The target was a protein from jawed vertebrates (Gnathostomata), annotated as containing a condensin complex subunit 1 C-terminal domain. The sequence used may represent just one domain of it.

Target sequence: MAWLVDHVFAVREAATNNLKKLTQKFGKIWAQNTIIPKVLAMSSNPNYLHRMTTLFCVNVLHDVCGKDITTKIMLPTVLRMGSDAVANVRFNVAKTLQKIGPTLDYKQVDLSRPPLHTEVKPVLDRLSRDQDIDVKYFAQEALVVLCLN

The site was a helical surface where hydrophobic side chains lay among polar and positively charged ones. A 93-residue minibinder faced it with two helices and the loop between them.

Starting binder sequence: GKEALLRRALELAKRLLDAILGLADLGNPSDNPTIARRLFELLRLAFDLYFVAGAIYGSPDYREAEANLRALAREVERQIREYEAYAEEKRRS

Here is the predicted structure of the unmutated complex.
Amino acid sequence: MAWLVDHVFAVREAATNNLKKLTQKFGKIWAQNTIIPKVLAMSSNPNYLHRMTTLFCVNVLHDVCGKDITTKIMLPTVLRMGSDAVANVRFNVAKTLQKIGPTLDYKQVDLSRPPLHTEVKPVLDRLSRDQDIDVKYFAQEALVVLCLN
Amino acid sequence: GKEALLRRALELAKRLLDAILGLADLGNPSDNPTIARRLFELLRLAFDLYFVAGAIYGSPDYREAEANLRALAREVERQIREYEAYAEEKRRS
């Protein structure tokens, strides 16, 4: 049974590796102009699996796209998804915020960018009190990892 | 059983990787909307395969997930054939 889960992880790795390789090949401006708008649009899809795809794409893209694209373009969508009706989406928001937090610029002087303490922490605090046990767990873990508790 | 289905999902994902990289070599998506659209569709299918694989792995009764994998496999094969046709057309022009 444990080796069967290895196949599932390998499928995920193949999918995320594809997205990463394309962004590295064509650059972050290409990603911002062509794929990120389509990725973020999936956050409103009636099928929650497509909404979760938005979060996995953000997880892959934040590192290669850098702080400005992540903070100004992708983060607002991730924060809104914290109110999703589906618990799987909400706990993946917490996991995504934990992952992308280091990319967000803490030295920023641009008041239009949401900093960790003013935008991310309130969402994680709310999620840490969610009715769903997995949402609570991952939100609390993200607060610890990001040093926001 | 589950092992055969999960191997099928992984094989499809690897074929998508090859198609994505091949498509990316045919032109720059920044100035070719056909390439940009096709790349996004192939990427979306790769993530759909991941979610279906998770459903197969995690369900004692995976009949619905198996049916979803079969439908997804048909879509993957169709998109790869369309990429191959596009690549052949591009090579002739």

All structures and effects on binding described here came from computation, and none was measured in an experiment.

Trial 1 applied E3L/A53R to the starting sequence, the initial working design, and the variant was expected to be a far weaker binder. Binder Glu3, in the first helix, had rested against target Leu4, while binder Ala53, in the second, had only grazed target Val8 and Val11. The variant could not be placed reliably on the target. A long, charged arginine may have been a poor match for the two valines, but the effects of the swaps could not be separated.

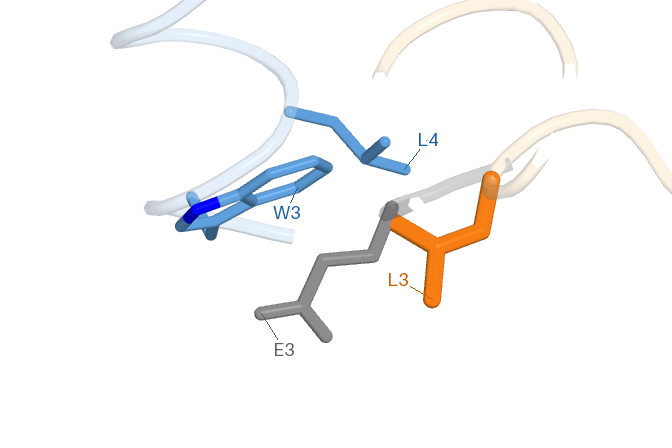
The E3L swap beside target Trp3 and Leu4, with the old side chain in gray, the new one in orange and target residues in blue. These views use one predicted model apiece and draw its polar contacts as dashes; the text follows the consensus of the predictions, so the two can differ.

In trial 2, A24I/F47Y was also expected to give a much weaker binder. Binder Ala24 had sat against target Lys25 and Phe26, and binder Phe47 among target Ala15, Thr53, Phe56 and Cys57. No dependable binding arrangement emerged after the swaps. Tyrosine's hydroxyl may have been costly to bury in that largely nonpolar patch, or the branched isoleucine may have crowded a spot suited to alanine.

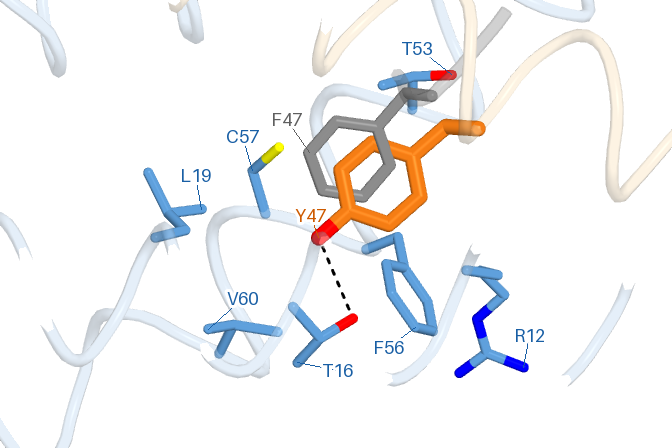
The F47Y swap among target Arg12, Thr16, Leu19, Thr53, Phe56 and Cys57.

Trial 3 paired A24I/L43S, and a weaker binder was predicted. Binder Leu43 had touched target Asn18, Leu19 and Leu22, and a small, polar serine would offer them much less hydrophobic surface. The modelled complex was too uncertain to confirm that loss. Because this trial and the previous one shared A24I, crowding near target Lys25 and Phe26 also remained a possible cause.

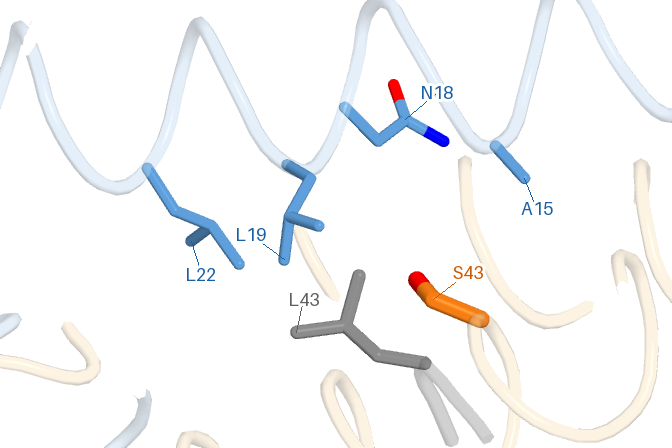
The L43S swap with target Ala15, Asn18, Leu19 and Leu22.

The single swap A53Y, in trial 4, was expected to weaken binding. Where the alanine had hardly reached the target, binder Tyr53 lay against target His7 and Val8 and formed a hydrogen bond to the backbone of Leu4. Contacts along the binder's first helix changed too: Leu6 and Arg7 lost target His7, Leu10 traded target Ala10 for His7, and Leu17 gained target Ala14. The large ring seemed to have made its contacts at its neighbors' expense. Together with the arginine variant, this suggested that position 53 had little room for bulk.

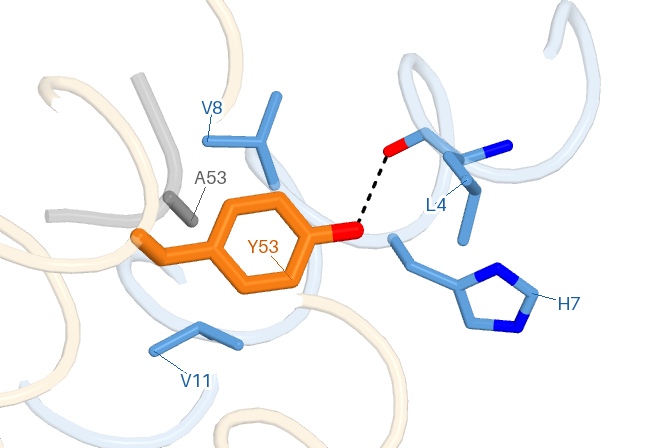
The A53Y swap beside target Leu4, His7, Val8 and Val11.

Trial 5 tested D48F, which was expected to yield a weaker binder. Binder Asp48 had only brushed target His50, and the variant had no trustworthy placement from which to read new contacts. So faint an original contact did not explain the result.

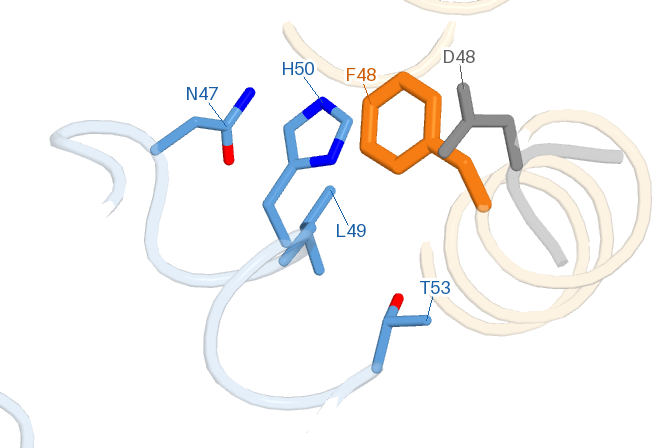
The D48F swap near target Asn47, Leu49, His50 and Thr53.

With L6Y/L16V in trial 6, the expectation was a far weaker binder. Binder Leu6 had nestled among target Leu4, His7 and Val8, whereas binder Leu16 had just reached target Asn18. The variant's position on the target was uncertain. Tyrosine may have been too large for the leucine's niche, and valine, which favors helices less than leucine does, may have unsettled the first helix. The starting sequence remained the working design.

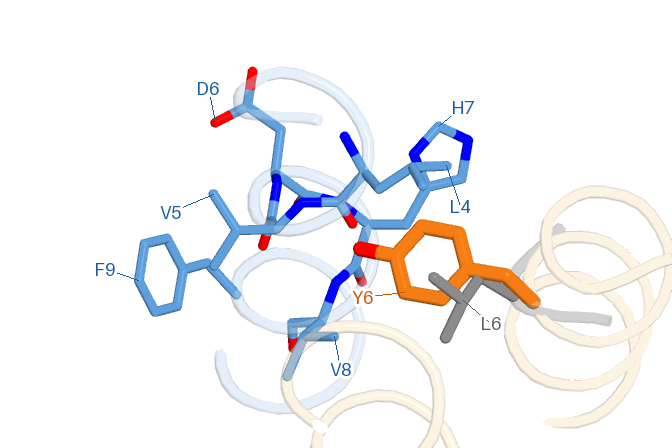
The L6Y swap with target Leu4, His7, Val8 and their neighbors, the variant laid onto the earlier design's pose.

Trial 7 introduced P29M, and the variant was expected to be a stronger binder. In the binder's loop, Pro29 had leaned on target Phe26 and Trp30, yet Met29 held no consistent contact in this model. Instead the binder shifted on the target. Its Leu6 gained target Met1 and its Leu10 gained target Trp3 and His7, while its Glu3 left target Leu4 and its Leu6 and Arg7 left His7. Replacing proline may have freed the loop backbone and let the helices settle differently, though the contacts gave no direct explanation. P29M entered the working design.

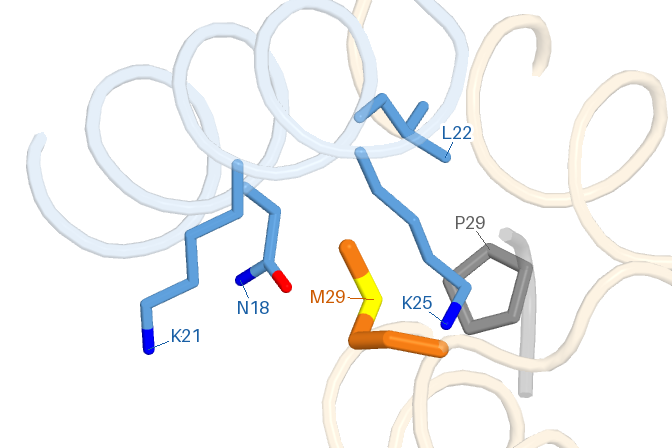
The P29M swap with target Asn18, Lys21, Leu22 and Lys25, the old binder laid onto the new pose.

L17S/L21F followed in trial 8 and was expected to make a far stronger binder. In the working design, binder Leu17 had only skimmed target Val11 and Ala14, and binder Leu21 had lacked a regular partner. Now Ser17 formed a hydrogen bond with target Asn18, and Phe21 lay across target Asn18, Lys21 and Leu22. The binder moved again, returning its Glu3 to target Leu4 and its Leu6 to target His7 and Val8, and giving up the contacts gained in trial 7. A small hydrogen-bonding side chain with a broad ring one helical turn away plausibly suited this mixed polar and nonpolar surface. Neither swap was tested alone, and both were carried forward.

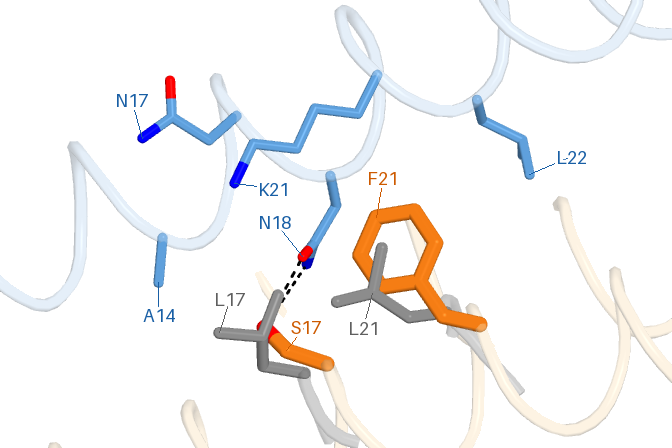
The L17S/L21F swaps with target Ala14, Asn17, Asn18, Lys21 and Leu22, the old binder laid onto the new pose.

Trial 9, E3R/A13V, produced a variant expected to bind more weakly than the working design. Binder Arg3 kept the glutamate's contact with target Leu4 and added Trp3, while binder Val13 kept the alanine's contact with target Val11 and added Ala14. However, binder Leu6 lost target His7. The larger side chains may have nudged the first helix out of its preferred fit, so that touching more residues brought no benefit.

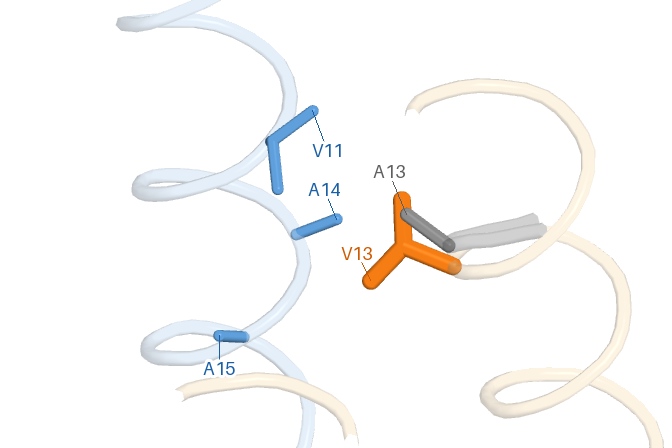
The A13V swap facing target Val11, Ala14 and Ala15.

For D31I, in trial 10, predicted binding was about the same. Binder Asp31 had been at the edge of contact with target Trp30, and Ile31 found no lasting partner. Binder Met29 gained contact with Trp30, but binder Ser30 lost its backbone hydrogen bond to that residue, and binder Ala24 lost target Lys25. These changes may have offset one another, and the swap was not kept.

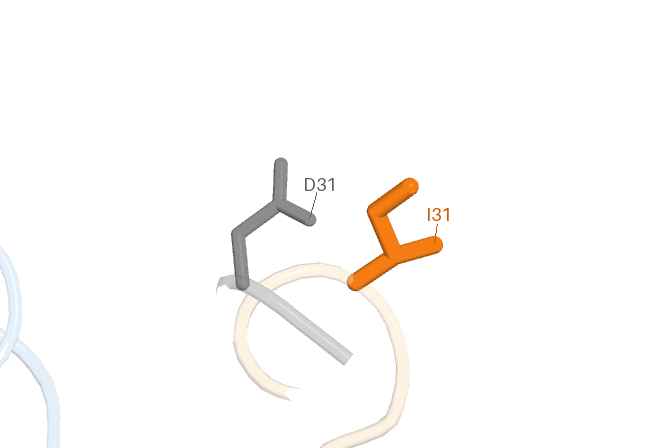
The D31I swap, with no target residue close enough to be drawn.

Trial 11 combined R7N/L43F and was expected to give a weaker binder. Binder Asn7 made a hydrogen bond to target His7, which the arginine had simply rested against. Binder Phe43 retained the leucine's contacts with target Asn18 and Leu19 and also reached Leu22 and Ile35, while neighboring binder Arg44 lost target Met42. The rigid ring may have fitted less comfortably despite its reach. With the earlier serine variant, this hinted that leucine's size suited position 43, although each replacement had come with a second swap.

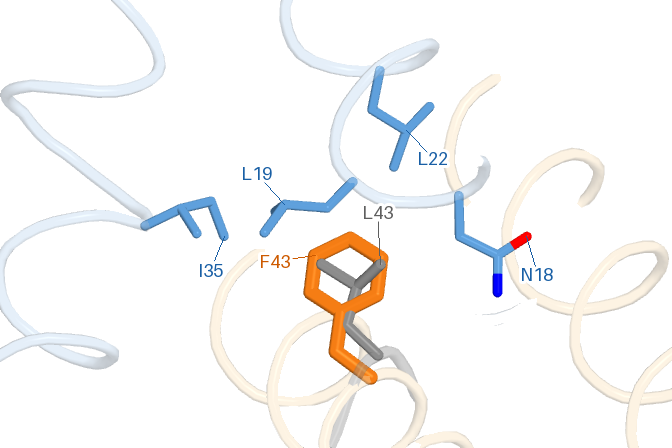
The L43F swap among target Asn18, Leu19, Leu22 and Ile35.

In trial 12, the L10E/F40D variant was expected to be a stronger binder. Binder Leu10 had contacted target Ala10 and Val11, and Glu10 stayed against Ala10 while forming a hydrogen bond with target His7. Binder Phe40 had lain on target Lys38, Val39 and Met42, whereas Asp40 formed a salt bridge with Lys38. Elsewhere, binder Phe47 gained target Leu19, binder Tyr50 gained target Leu49, and binder Leu39 moved from target Leu22 to Phe26. The backbone hydrogen bond from binder Ser30 to target Trp30 disappeared, as did the contact between binder Arg44 and target Met42. Each carboxylate had found a complementary partner, which may have outweighed the lost hydrophobic contact. The pair joined the working design, with their separate contributions unknown.

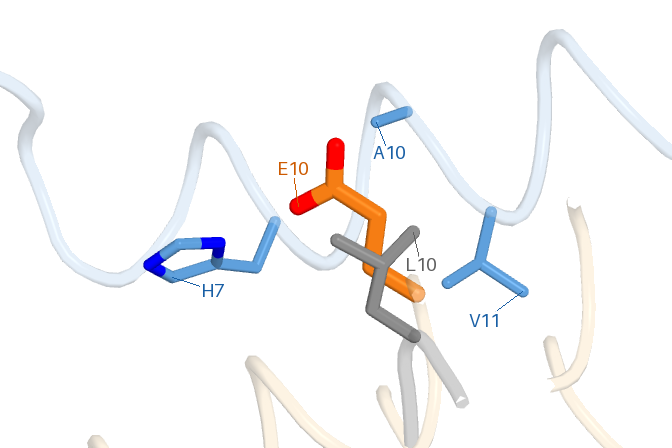
The L10E swap beside target His7, Ala10 and Val11.

Trial 13 made the swaps L39G/Y50Q, and a weaker binder was expected. Binder Leu39 had touched target Phe26, a contact that glycine did not maintain. Binder Tyr50 had spanned target Val8, Arg12 and Leu49, and Gln50 kept only Arg12 of these, adding a hydrogen bond to target Thr53. Binder Asn28 and Met29 picked up target Phe26 and Leu22, respectively, while binder Phe47 lost target Thr16. The new contacts apparently did not make up for the loss of two large side chains, and glycine may also have loosened the second helix.

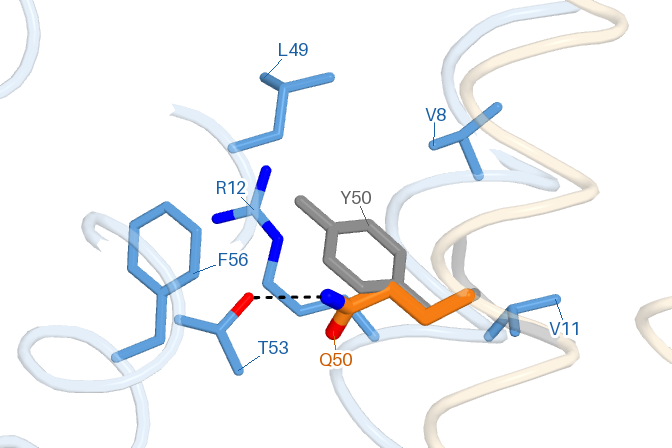
The Y50Q swap with target Val8, Val11, Arg12, Leu49, Thr53 and Phe56.

S30E, in trial 14, left expected binding essentially unchanged. Neither serine nor glutamate at this binder loop position engaged the target consistently, so the added charge probably had little to act on. The working design kept Ser30.

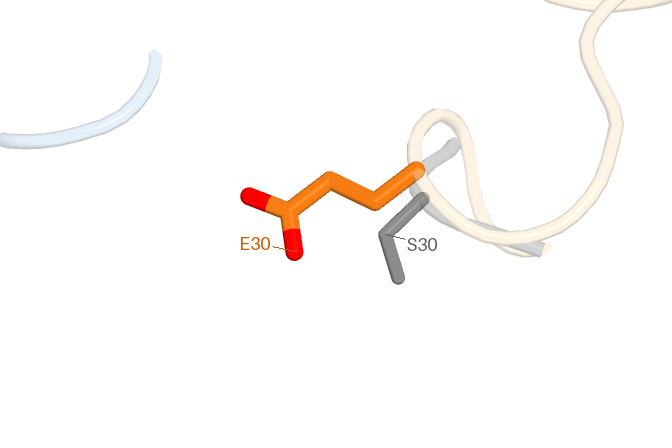
The S30E swap, with no target residue near enough to appear.

Trial 15 brought K2L/M29L, a variant expected to bind about as well as the working design. Binder Leu2 settled against target Leu4, which the lysine had only grazed. By this stage binder Met29 was resting on target Phe26 and Trp30, and Leu29 did the same, suggesting that either hydrophobic side chain could serve. Binder Leu49 gained target Val11, but binder Leu39 lost target Phe26 and binder Tyr57 lost target Leu4 and Val8. Gains and losses seemed to balance, and neither swap was retained.

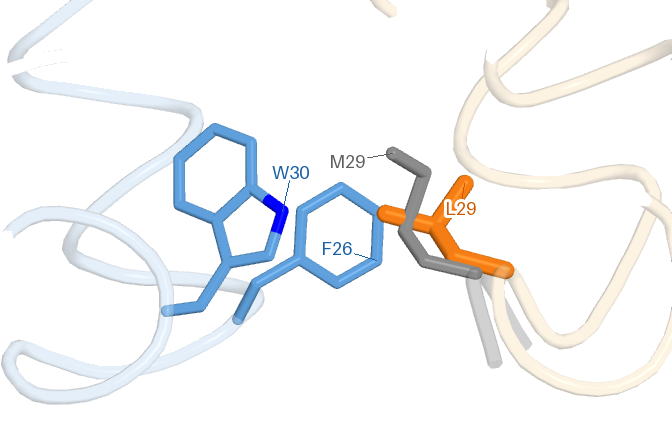
The M29L swap next to target Phe26 and Trp30.

With I20S/F51L, trial 16 gave a variant expected to be a much weaker binder. Binder Ile20 had pressed against target Asn18 and Leu22, which Ser20 scarcely reached. Binder Phe51 had covered target Leu49, His50 and Thr53, and Leu51 kept only His50. Binder Leu6, Phe47 and Tyr50 also lost target Val8, Thr16 and Leu49, respectively. Shrinking a hydrophobic side chain on each helix probably loosened the fit across the site, though either swap could have dominated.

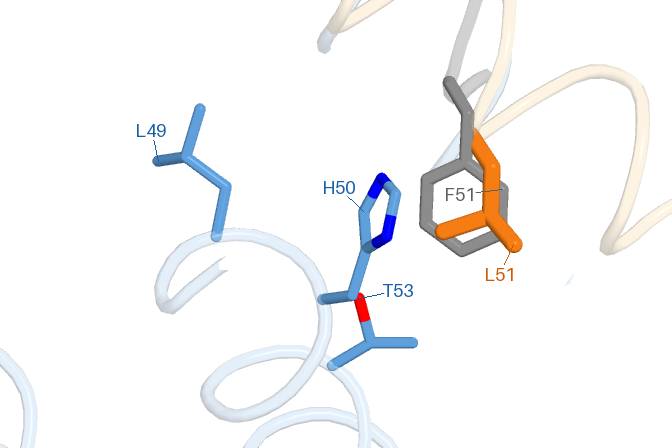
The F51L swap beside target Leu49, His50 and Thr53.

The best design of the series was the one from trial 12. It carried L10E/L17S/L21F/P29M/F40D, had a confidently modelled interface, and was expected to be a far stronger binder than the start.

Final binder sequence: GKEALLRRAEELAKRLSDAIFGLADLGNMSDNPTIARRLDELLRLAFDLYFVAGAIYGSPDYREAEANLRALAREVERQIREYEAYAEEKRRS

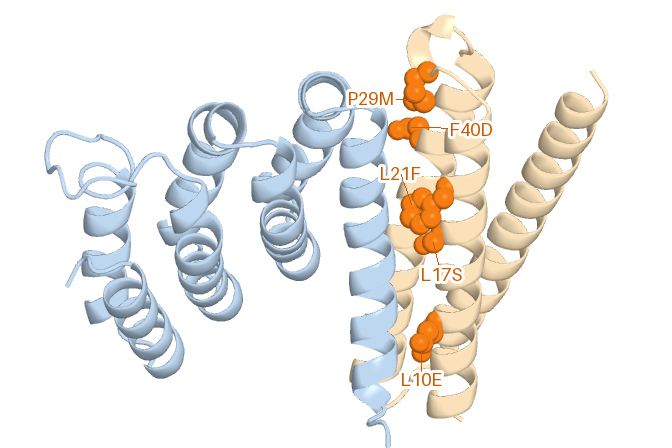
The whole final complex, with the target in pale blue, the binder in pale orange and the side chains that differ from the start as orange spheres.

Against this target, the predictions favored a broad hydrophobic face with polar groups placed opposite specific partners. At one end, binder Leu6 and Tyr57 covered target Leu4 and Val8. In the middle, the binder's aliphatic Ile20 and Leu43 and aromatic Phe21 gathered around the target stretch from Asn18 to Leu22. The rings of binder Phe47, Tyr50 and Phe51 covered the surface from target Arg12 and Ala15 across to Leu49 and Thr53, and either methionine or leucine at binder position 29 suited target Phe26 and Trp30. The favored design also paired binder Glu10 with target His7, binder Ser17 with target Asn18, and binder Asp25 and Asp40 with target Lys25 and Lys38, respectively.

The predictions disfavored tyrosine in place of binder Ala53 and phenylalanine in place of Asp48, each tested alone. Paired swaps argued more tentatively against enlarging binder Leu6, Ala13 or Ala24, adding a hydroxyl to Phe47, replacing Leu43 with a much smaller or larger residue, or trimming the side chains at positions 20, 39, 50 and 51. The swaps at loop positions 30 and 31 mattered little, and added bulk tended not to help when its new contacts came at the cost of existing ones.